A phenylalanine sits on a helix among lysines, an oily ring in charged surroundings. It belongs to our target, the Fe-S cluster assembly iron-binding protein IscA from Clostridiaceae, and our binder is an antibody Fv. Every structure and outcome here is computed, and none is measured.

Here is the target: MEVKMDQTTYEYVKKKGGKISIDLMIPKGCCGGSMIPNIIFNHPPEKKMFKFHKLTYEDLEIYVDKVMDFRDNMVELKLKKKMLIKDIELPTLQLL

And here is the starting antibody: VH: QVQLVQSGAEVKKPGASVKVSCKAFGYNFLIHRLHWVRQAPGQGLEWVGQISPLSGRTRYAQKFQGRVTMTRDTSISTAYMELSRLRSDDTAVYYCARTRASDDSFLESWGQGTMVTVSS VL: DIQMTQSPSSVSASVGDRVTIACQASQYIGSALNWYQQRPGKAPQLLIYAADNLESGVPSRFSGSGSGTDFTLTINSLQPEDFATYYCQQGMTDPWTFGGGTKLEIK

Backbone model:
């Protein structure tokens, strides 16, 4: 599994501590809500570490939940600014 | 109710191929990975590989790489495992099993198994 | 590959007994250890996932413990329906690997 990002995204993750974890959240509800991306600027909790791929992009640590599928098995991180809010998008993420 | 229903028993000659099916009921087929595990008579369990129904991406145990192909047909919620160049030591019950949508690390629900016998 | 070593390979016990089954991984697997029950002629069934989590519908007399490399399945107050073979499995590293099994016989 490969990781891709532009320089602006790299610098943002670095500024946030150089670690990023990406998993899926399941909204509360019986019998199946849609899963949505969840991003934390840290490593996963130690108890859950086994659920993640640990990837490296230069000096960054990138943790991606093993249940997530990405186009061409390549994780792209893209910093987007919308209405003065910065967020990390996952353009290659395959969702329902 | 979650249910995985597998195709019936098969008898094959060495060198042949077998294709086992696993039809899913009672859940969203696309968001749960499916694994294949086999058990030779009187023996323990051996992981063969897995498929993501959403992407079609697979992971195989190295010993089966080049002989196993896992596919799925999302329109009928069915996964397939094809094993080629069969040998007598491929004689086993083959199980499909799915994981939890949020955690692909344990086999939560299992099919009934398909006996594949390879003999001359 | 990560080798999973189960002990004992078999045990005979009476209804009401407490039974303990051990599983050891050849490498660190954190909490990625699961337990399955297989009754004769049946598919395996999940009992415990992630070392100590009881699967829904599994009786509370089953419990799991351990982390790292050493894990234990405990059955308190053994019942006649607990006659089965028990397998541990690691889900951390491909290929997923299983222990050799522990056959539990009820007297």
């Amino acid at each position: 599994m490969e990781v891709k990002m532009d320089q602006t995204t790299y610098e943002y993750v670095k500024k946030k501590g150089g670690k990023i974890s990406i998993d899926l959240m399941i909204p509360k509800g019986c019998c199946g809500g849609s899963m949505i991306p969840n991003i934390i600027f840290n490593h996963p909790p130690e108890k859950k570490m086994f659920k993640f791929h640990k990837l490296t992009y230069e000096d960054l640590e990138i943790y991606v939940d093993k249940v997530m599928d990405f186009r061409d098995n390549m994780v792209e991180l893209k910093l987007k600014k919308k209405m003065l809010i910065k967020d990390i998008e996952l353009p290659t993420l395959q969702l329902l | 109710q979650v249910q995985l229903v597998q195709s019936g028993a098969e008898v094959k000659k060495p060198g042949a191929s077998v294709k086992v099916s696993c039809k899913a009921f009672g859940y969203n087929f696309l968001i749960h990975r499916l694994h294949w595990v086999r058990q030779a008579p009187g023996q323990g369990l051996e992981w063969v590989g897995q498929i993501s129904p959403l992407s079609g991406r697979t992971r195989y145990a190295q010993k089966f790489q080049g002989r196993v192909t896992m596919t799925r047909d999302t329109s009928i919620s069915t996964a397939y495992m094809e094993l080629s160049r069969l040998r007598s030591d491929d004689t086993a019950v083959y199980y499909c099993a799915r994981t939890r949508a949020s955690d692909d690390s344990f086999l939560e629900s299992w099919g009934q198994g398909t006996m594949v016998t390879v003999s001359s | 590959d990560i080798q999973m070593t189960q002990s004992p390979s078999s045990v005979s016990a009476s209804v009401g007994d407490r039974v303990t089954i051990a599983c050891q991984a050849s490498q660190y697997i954190g909490s990625a250890l699961n337990w399955y029950q297989q009754r004769p002629g049946k598919a395996p069934q999940l009992l415990i996932y992630a070392a100590d989590n009881l699967e829904s519908g599994v009786p509370s007399r089953f419990s799991g413990s351990g982390s790292g490399t050493d894990f234990t399945l405990t059955i308190n107050s053994l019942q006649p329906e607990d006659f089965a073979t028990y397998y541990c499995q690691q889900g951390m590293t491909d290929p997923w690997t299983f222990g050799g099994g522990t056959k539990l016989e009820i007297k």

Numbering runs sequentially along each chain. I call antibody residues heavy or light, and any other residue is the target's.

That phenylalanine is F50, and at the start heavy S105, light A32 and light M92 rest against it. Next door, K51 meets heavy D103. Heavy R33, S52 and S55 gather around the target's D69, while heavy L30 and I31 cover its last residue, L96. This design is our current lead.

We begin with heavy D103I, which replaces the CDR-H3 aspartate lying against K51. The candidate's predicted affinity sinks far below the current lead's. No reliable complex emerges, so we have no new contacts to read. Presumably an acid suits the neighbourhood of that lysine much better than a branched hydrocarbon does.

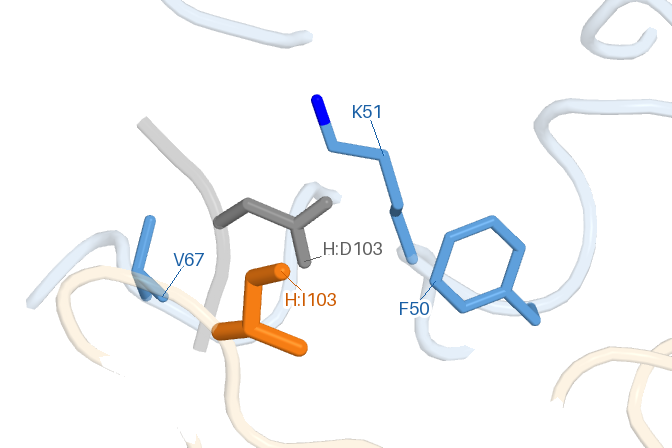
Heavy D103I near target F50, K51 and V67, with the old side chain gray, the new one orange and target residues blue. Each close-up shows one of several predicted models, with close polar atoms joined by dashes; the description keeps to bonds found in a majority of the models.

Next is heavy D103N + light A50R, changing the same aspartate and an alanine that grazes F50. Computed affinity comes out far lower than the current lead's, and the binding geometry is uncertain. Removing an acid and adding an arginine both make the antibody more positive, which may go badly beside so many lysines.

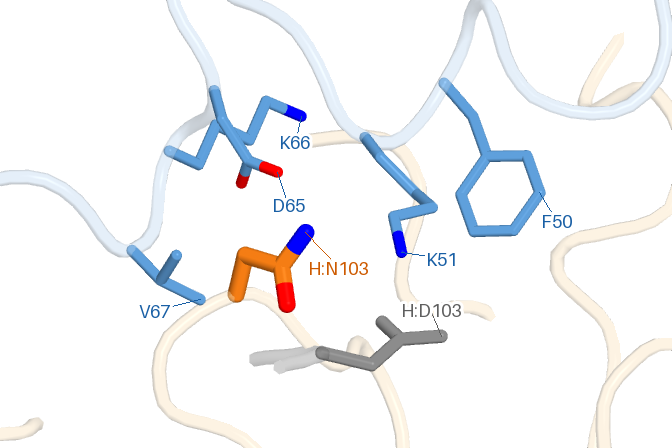
Heavy D103N, laid onto the earlier design's pose, with target F50, K51, D65, K66 and V67.

Now take heavy N28I + heavy D104E. The asparagine just brushes L96, as the aspartate does V67. Introduced into the current lead, the pair produces a large loss in predicted binding. The antibody cannot be placed with confidence, and such faint original contacts do not explain why.

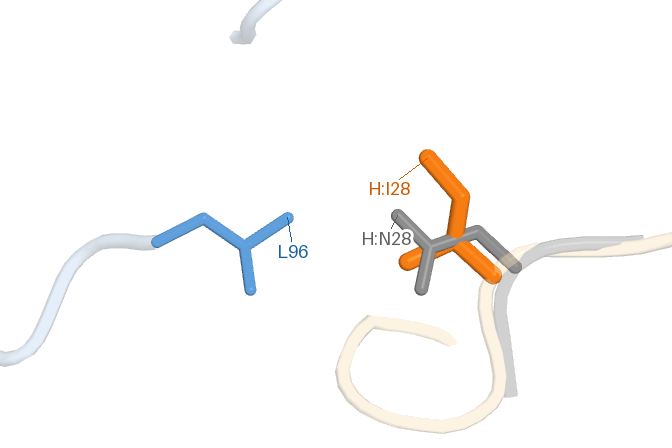
Heavy N28I beside target L96.

Over in CDR-L1, light G30S replaces a glycine that has no consistent contact with the target. Introducing it raises the expected affinity, and this candidate becomes the current lead. The serine leans on F50, plausibly giving the ring a surface that glycine could not supply. The gain comes even though heavy R57 loses a hydrogen bond to F70, and heavy S102 loses one to K51.

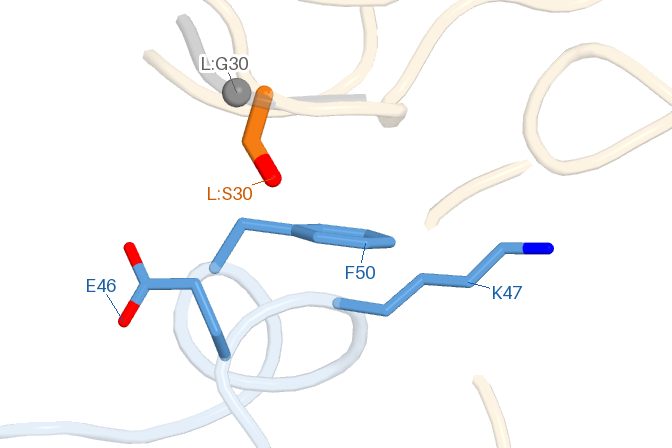
Light G30S with target E46, K47 and F50.

One position along, light S31D changes a serine at the fringe of K47 and F50. With it in place, modelled binding is about the same as for the current lead, which stays. The aspartate lies against K47 and forms salt bridges with K47 and K48. However, heavy L30 leaves L96 and light M92 loses its backbone hydrogen bond to K66, so gains and losses may cancel.

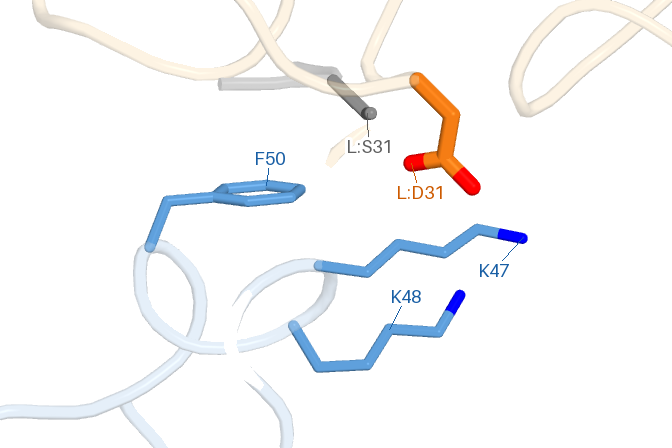
Light S31D with target K47, K48 and F50.

Consider heavy L54I + heavy D104Y. The leucine rests on Q94, and the aspartate is the one that skims V67. All told, this candidate is predicted to bind far more weakly, and it yields no trustworthy arrangement. Both candidates that replace heavy D104 fare badly, which suggests that the short acid matters, though each carries a second substitution.

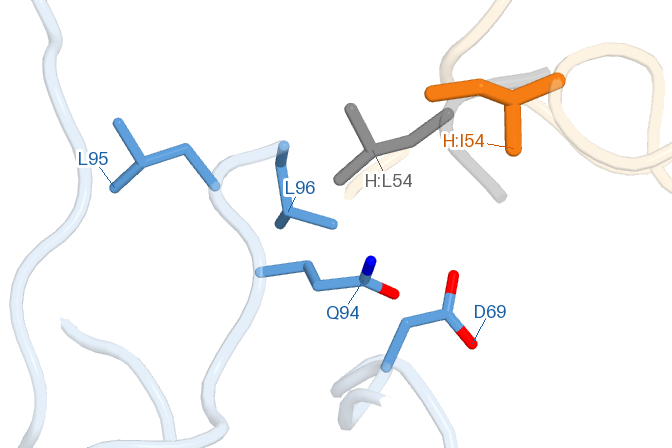
Heavy L54I with target D69, Q94, L95 and L96.

In heavy R33K + light D52S, both old residues make salt bridges, the arginine with D69 and the aspartate with K47. The arginine also presses on V67 and hydrogen-bonds to the backbone of K66 and V67. Predicted affinity stays level with the current lead's, and the pair is set aside. Lysine keeps the D69 bridge and the V67 hydrogen bond, light S52 lets go of the target, and heavy R57 regains its bond to F70. Either positive side chain seems able to serve D69.

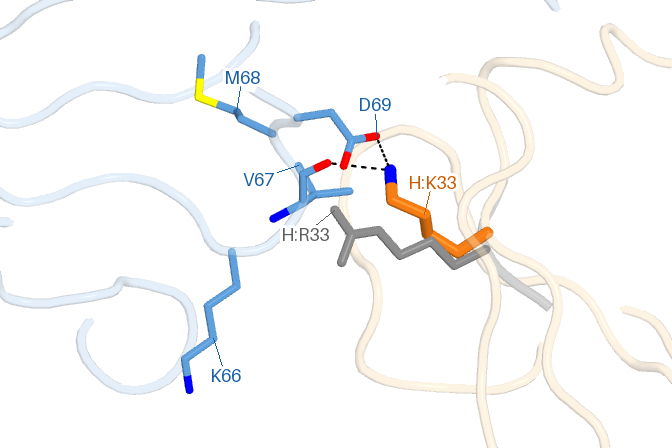
Heavy R33K with target K66, V67, M68 and D69.

Then comes heavy R57W + heavy D103T. In the current lead, the arginine bridges to D69 and touches N73, while the aspartate lies against K51 in a salt bridge. Computed affinity is far lower, with no dependable structure to inspect. Giving up both charge pairs is a likely cause, and the result fits the other replacements of heavy D103, although the bulky tryptophan may contribute.

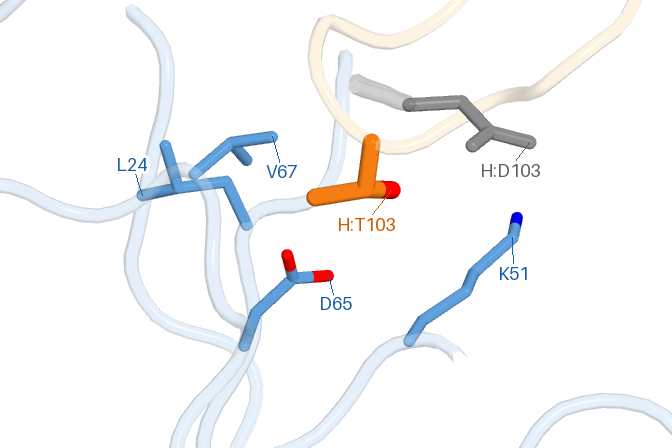
Heavy D103T with target L24, K51, D65 and V67.

Heavy A101I enlarges a CDR-H3 alanine that only just reaches M35 and V67. In the current lead, it produces a loss in predicted binding. Isoleucine settles against I26 and M35, and heavy S102 recovers its backbone bond to K51, but heavy S52 loses its hydrogen bond to D69. The added bulk may nudge the antibody out of its preferred position.

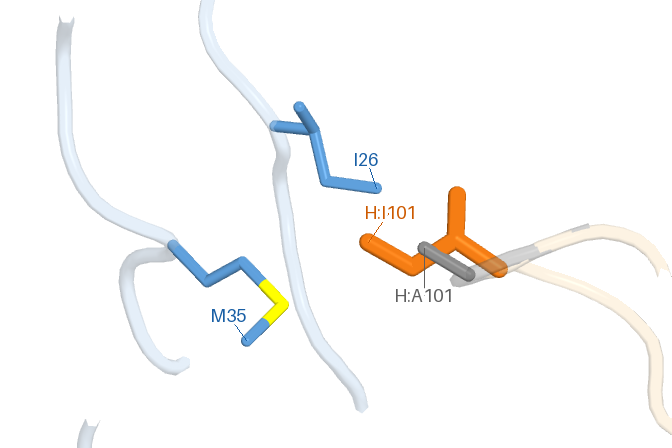
Heavy A101I with target I26 and M35.

Now we have heavy R33K + light S31I, changing the arginine that holds K66, V67 and D69, and the serine bordering K47 and F50. Introducing them raises predicted affinity greatly, and both enter the current lead. Isoleucine sits against F50. Lysine keeps the D69 salt bridge and both kinds of contact with V67, and heavy L54 picks up L95. Hydrocarbon against an aromatic ring is an attractive explanation, since the earlier lysine candidate only drew level, but neither substitution is tested alone.

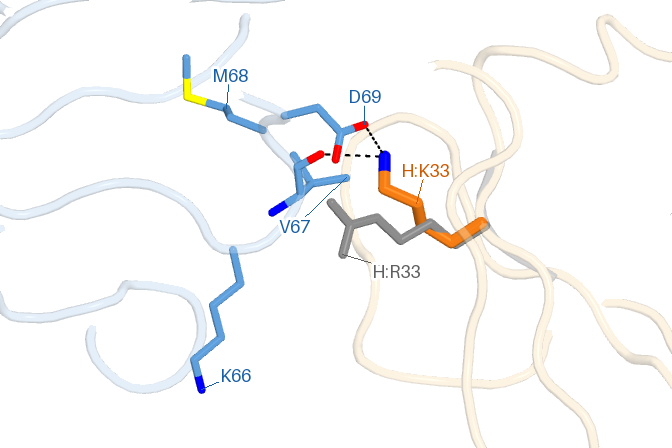
Heavy R33K beside target K66, V67, M68 and D69.

Heavy A101Y returns to the alanine at the edge of M35 and V67. With tyrosine in place, modelled binding is weaker than for the current lead. The ring meets I26 and M35, and heavy I31 also reaches M35. Two quite different large side chains thus add contact without benefit, so I infer that this position prefers a small one.

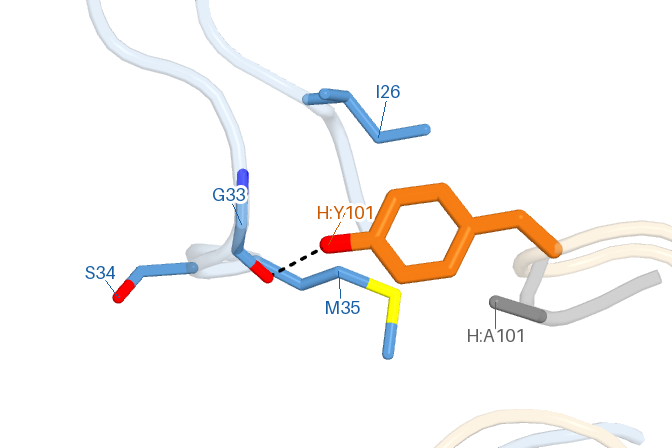
Heavy A101Y with target I26, G33, S34 and M35.

Heavy R57N + light A32G shortens an arginine resting on N73 and an alanine resting on F50. All told, this candidate is expected to bind more strongly, and it takes over as the current lead. Asparagine stays on N73 and hydrogen-bonds to the F70 backbone, while glycine hardly reaches F50. Heavy R59 now meets H53, heavy D104 meets K66 and heavy S105 meets F50, though heavy D103 loses its salt bridge to K51. Smaller side chains may let the surfaces settle together, but we cannot divide the credit.

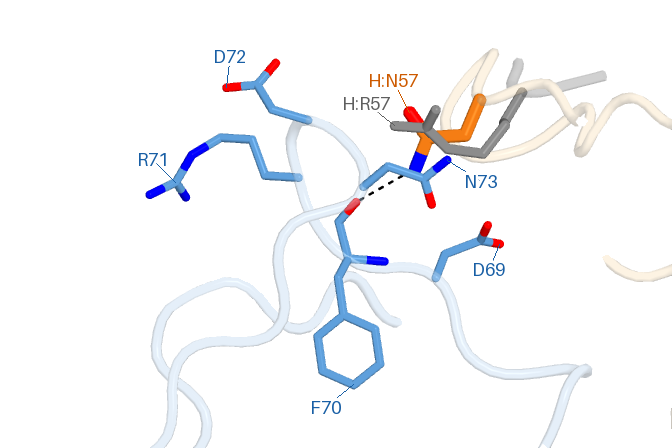
Heavy R57N with target D69, F70, R71, D72 and N73.

Heavy L30Y swaps a leucine lying on L96 for an aromatic residue. Predicted affinity stays level with the current lead's, so leucine remains. Tyrosine makes the same contact, suggesting that either nonpolar surface will do here.

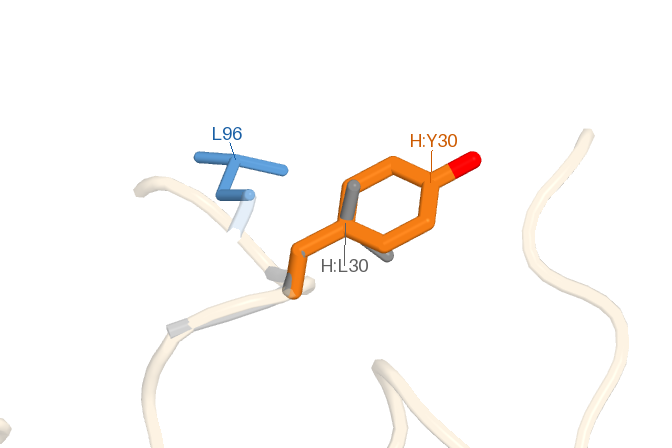
Heavy L30Y beside target L96.

Light G32S adds a side chain to the glycine that now skims F50. Computed affinity is far lower than the current lead's. Serine contacts F50, heavy S105 bonds to that residue's backbone, and heavy S102 and D103 gain polar links to K51. But light M92 loses its hold on F50 and K66, and light S30 loses a hydrogen bond to the E46 backbone. Since alanine was tolerated here, the extra hydroxyl may be what unseats the light chain.

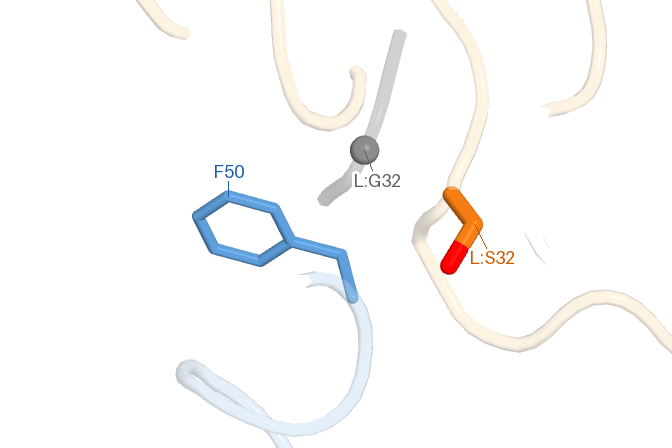
Light G32S beside target F50.

In heavy R59H + light M92L, the arginine starts against H53, and the methionine lies on F50 with its backbone bonded to K66. Put into the current lead, the pair produces a loss in modelled binding. Leucine preserves the methionine's contacts, while histidine trades H53 for a hydrogen bond to N73. At K51, heavy S102 gains a backbone bond and heavy D103 falls away. The lost packing may be the cost, though either substitution could be responsible.

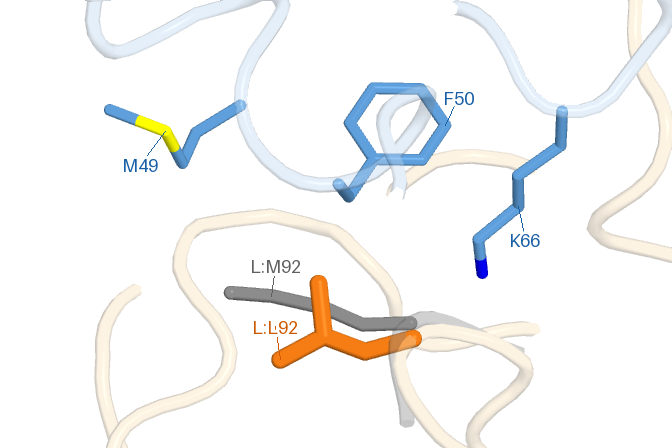
Light M92L with target M49, F50 and K66.

Heavy S55Y replaces a serine that touches D69 and hydrogen-bonds to it. Introducing it keeps predicted affinity about where it was, and the current lead stands. Tyrosine lies on Q94 instead, heavy N57 exchanges its N73 contact for a hydrogen bond to Q94, and heavy I31 leaves L96. It looks like an even trade.

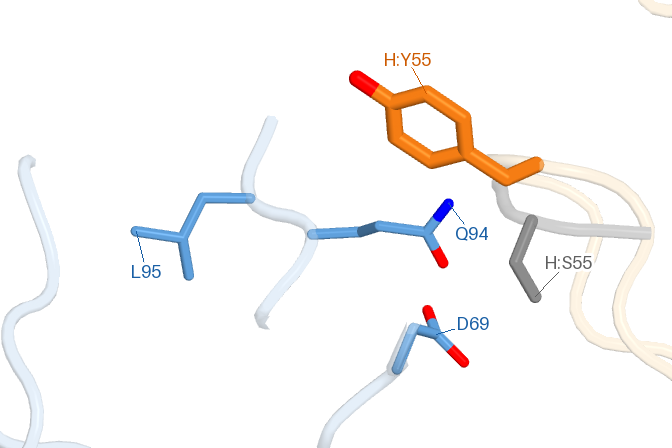
Heavy S55Y with target D69, Q94 and L95.

Our best design overall therefore carries heavy R33K + heavy R57N + light G30S + light S31I + light A32G, and it is predicted to bind far more strongly than the start.

Here is its sequence: VH: QVQLVQSGAEVKKPGASVKVSCKAFGYNFLIHKLHWVRQAPGQGLEWVGQISPLSGNTRYAQKFQGRVTMTRDTSISTAYMELSRLRSDDTAVYYCARTRASDDSFLESWGQGTMVTVSS VL: DIQMTQSPSSVSASVGDRVTIACQASQYISIGLNWYQQRPGKAPQLLIYAADNLESGVPSRFSGSGSGTDFTLTINSLQPEDFATYYCQQGMTDPWTFGGGTKLEIK

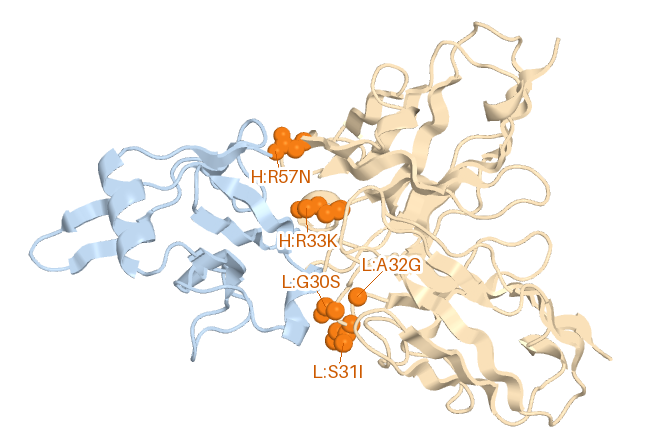
The whole final complex, with the target pale blue, the antibody pale orange and side chains that differ from the start as orange spheres.

So what does this target want? Around F50 and its helix, the predictions favor serine at light 30, hydrophobic side chains at light 31 and 92, and a minimal residue at light 32. Around D69 and its loop, they favor a positive charge at heavy 33, a small hydrogen-bond donor at heavy 52 and asparagine at heavy 57, with heavy R59 reaching H53. They favor keeping the aspartates at heavy 103 and 104 opposite K51 and K66, and nonpolar cover from heavy 30, 31 and 54 over the target's terminal leucines. Several of these preferences rest on paired substitutions, so hold them loosely.

Heavy 30 and 55 accept tyrosine without a predicted gain. What the predictions most clearly discourage is giving up the acid at heavy 103, adding bulk at heavy 101, or putting serine at light 32, right beside the target's phenylalanine.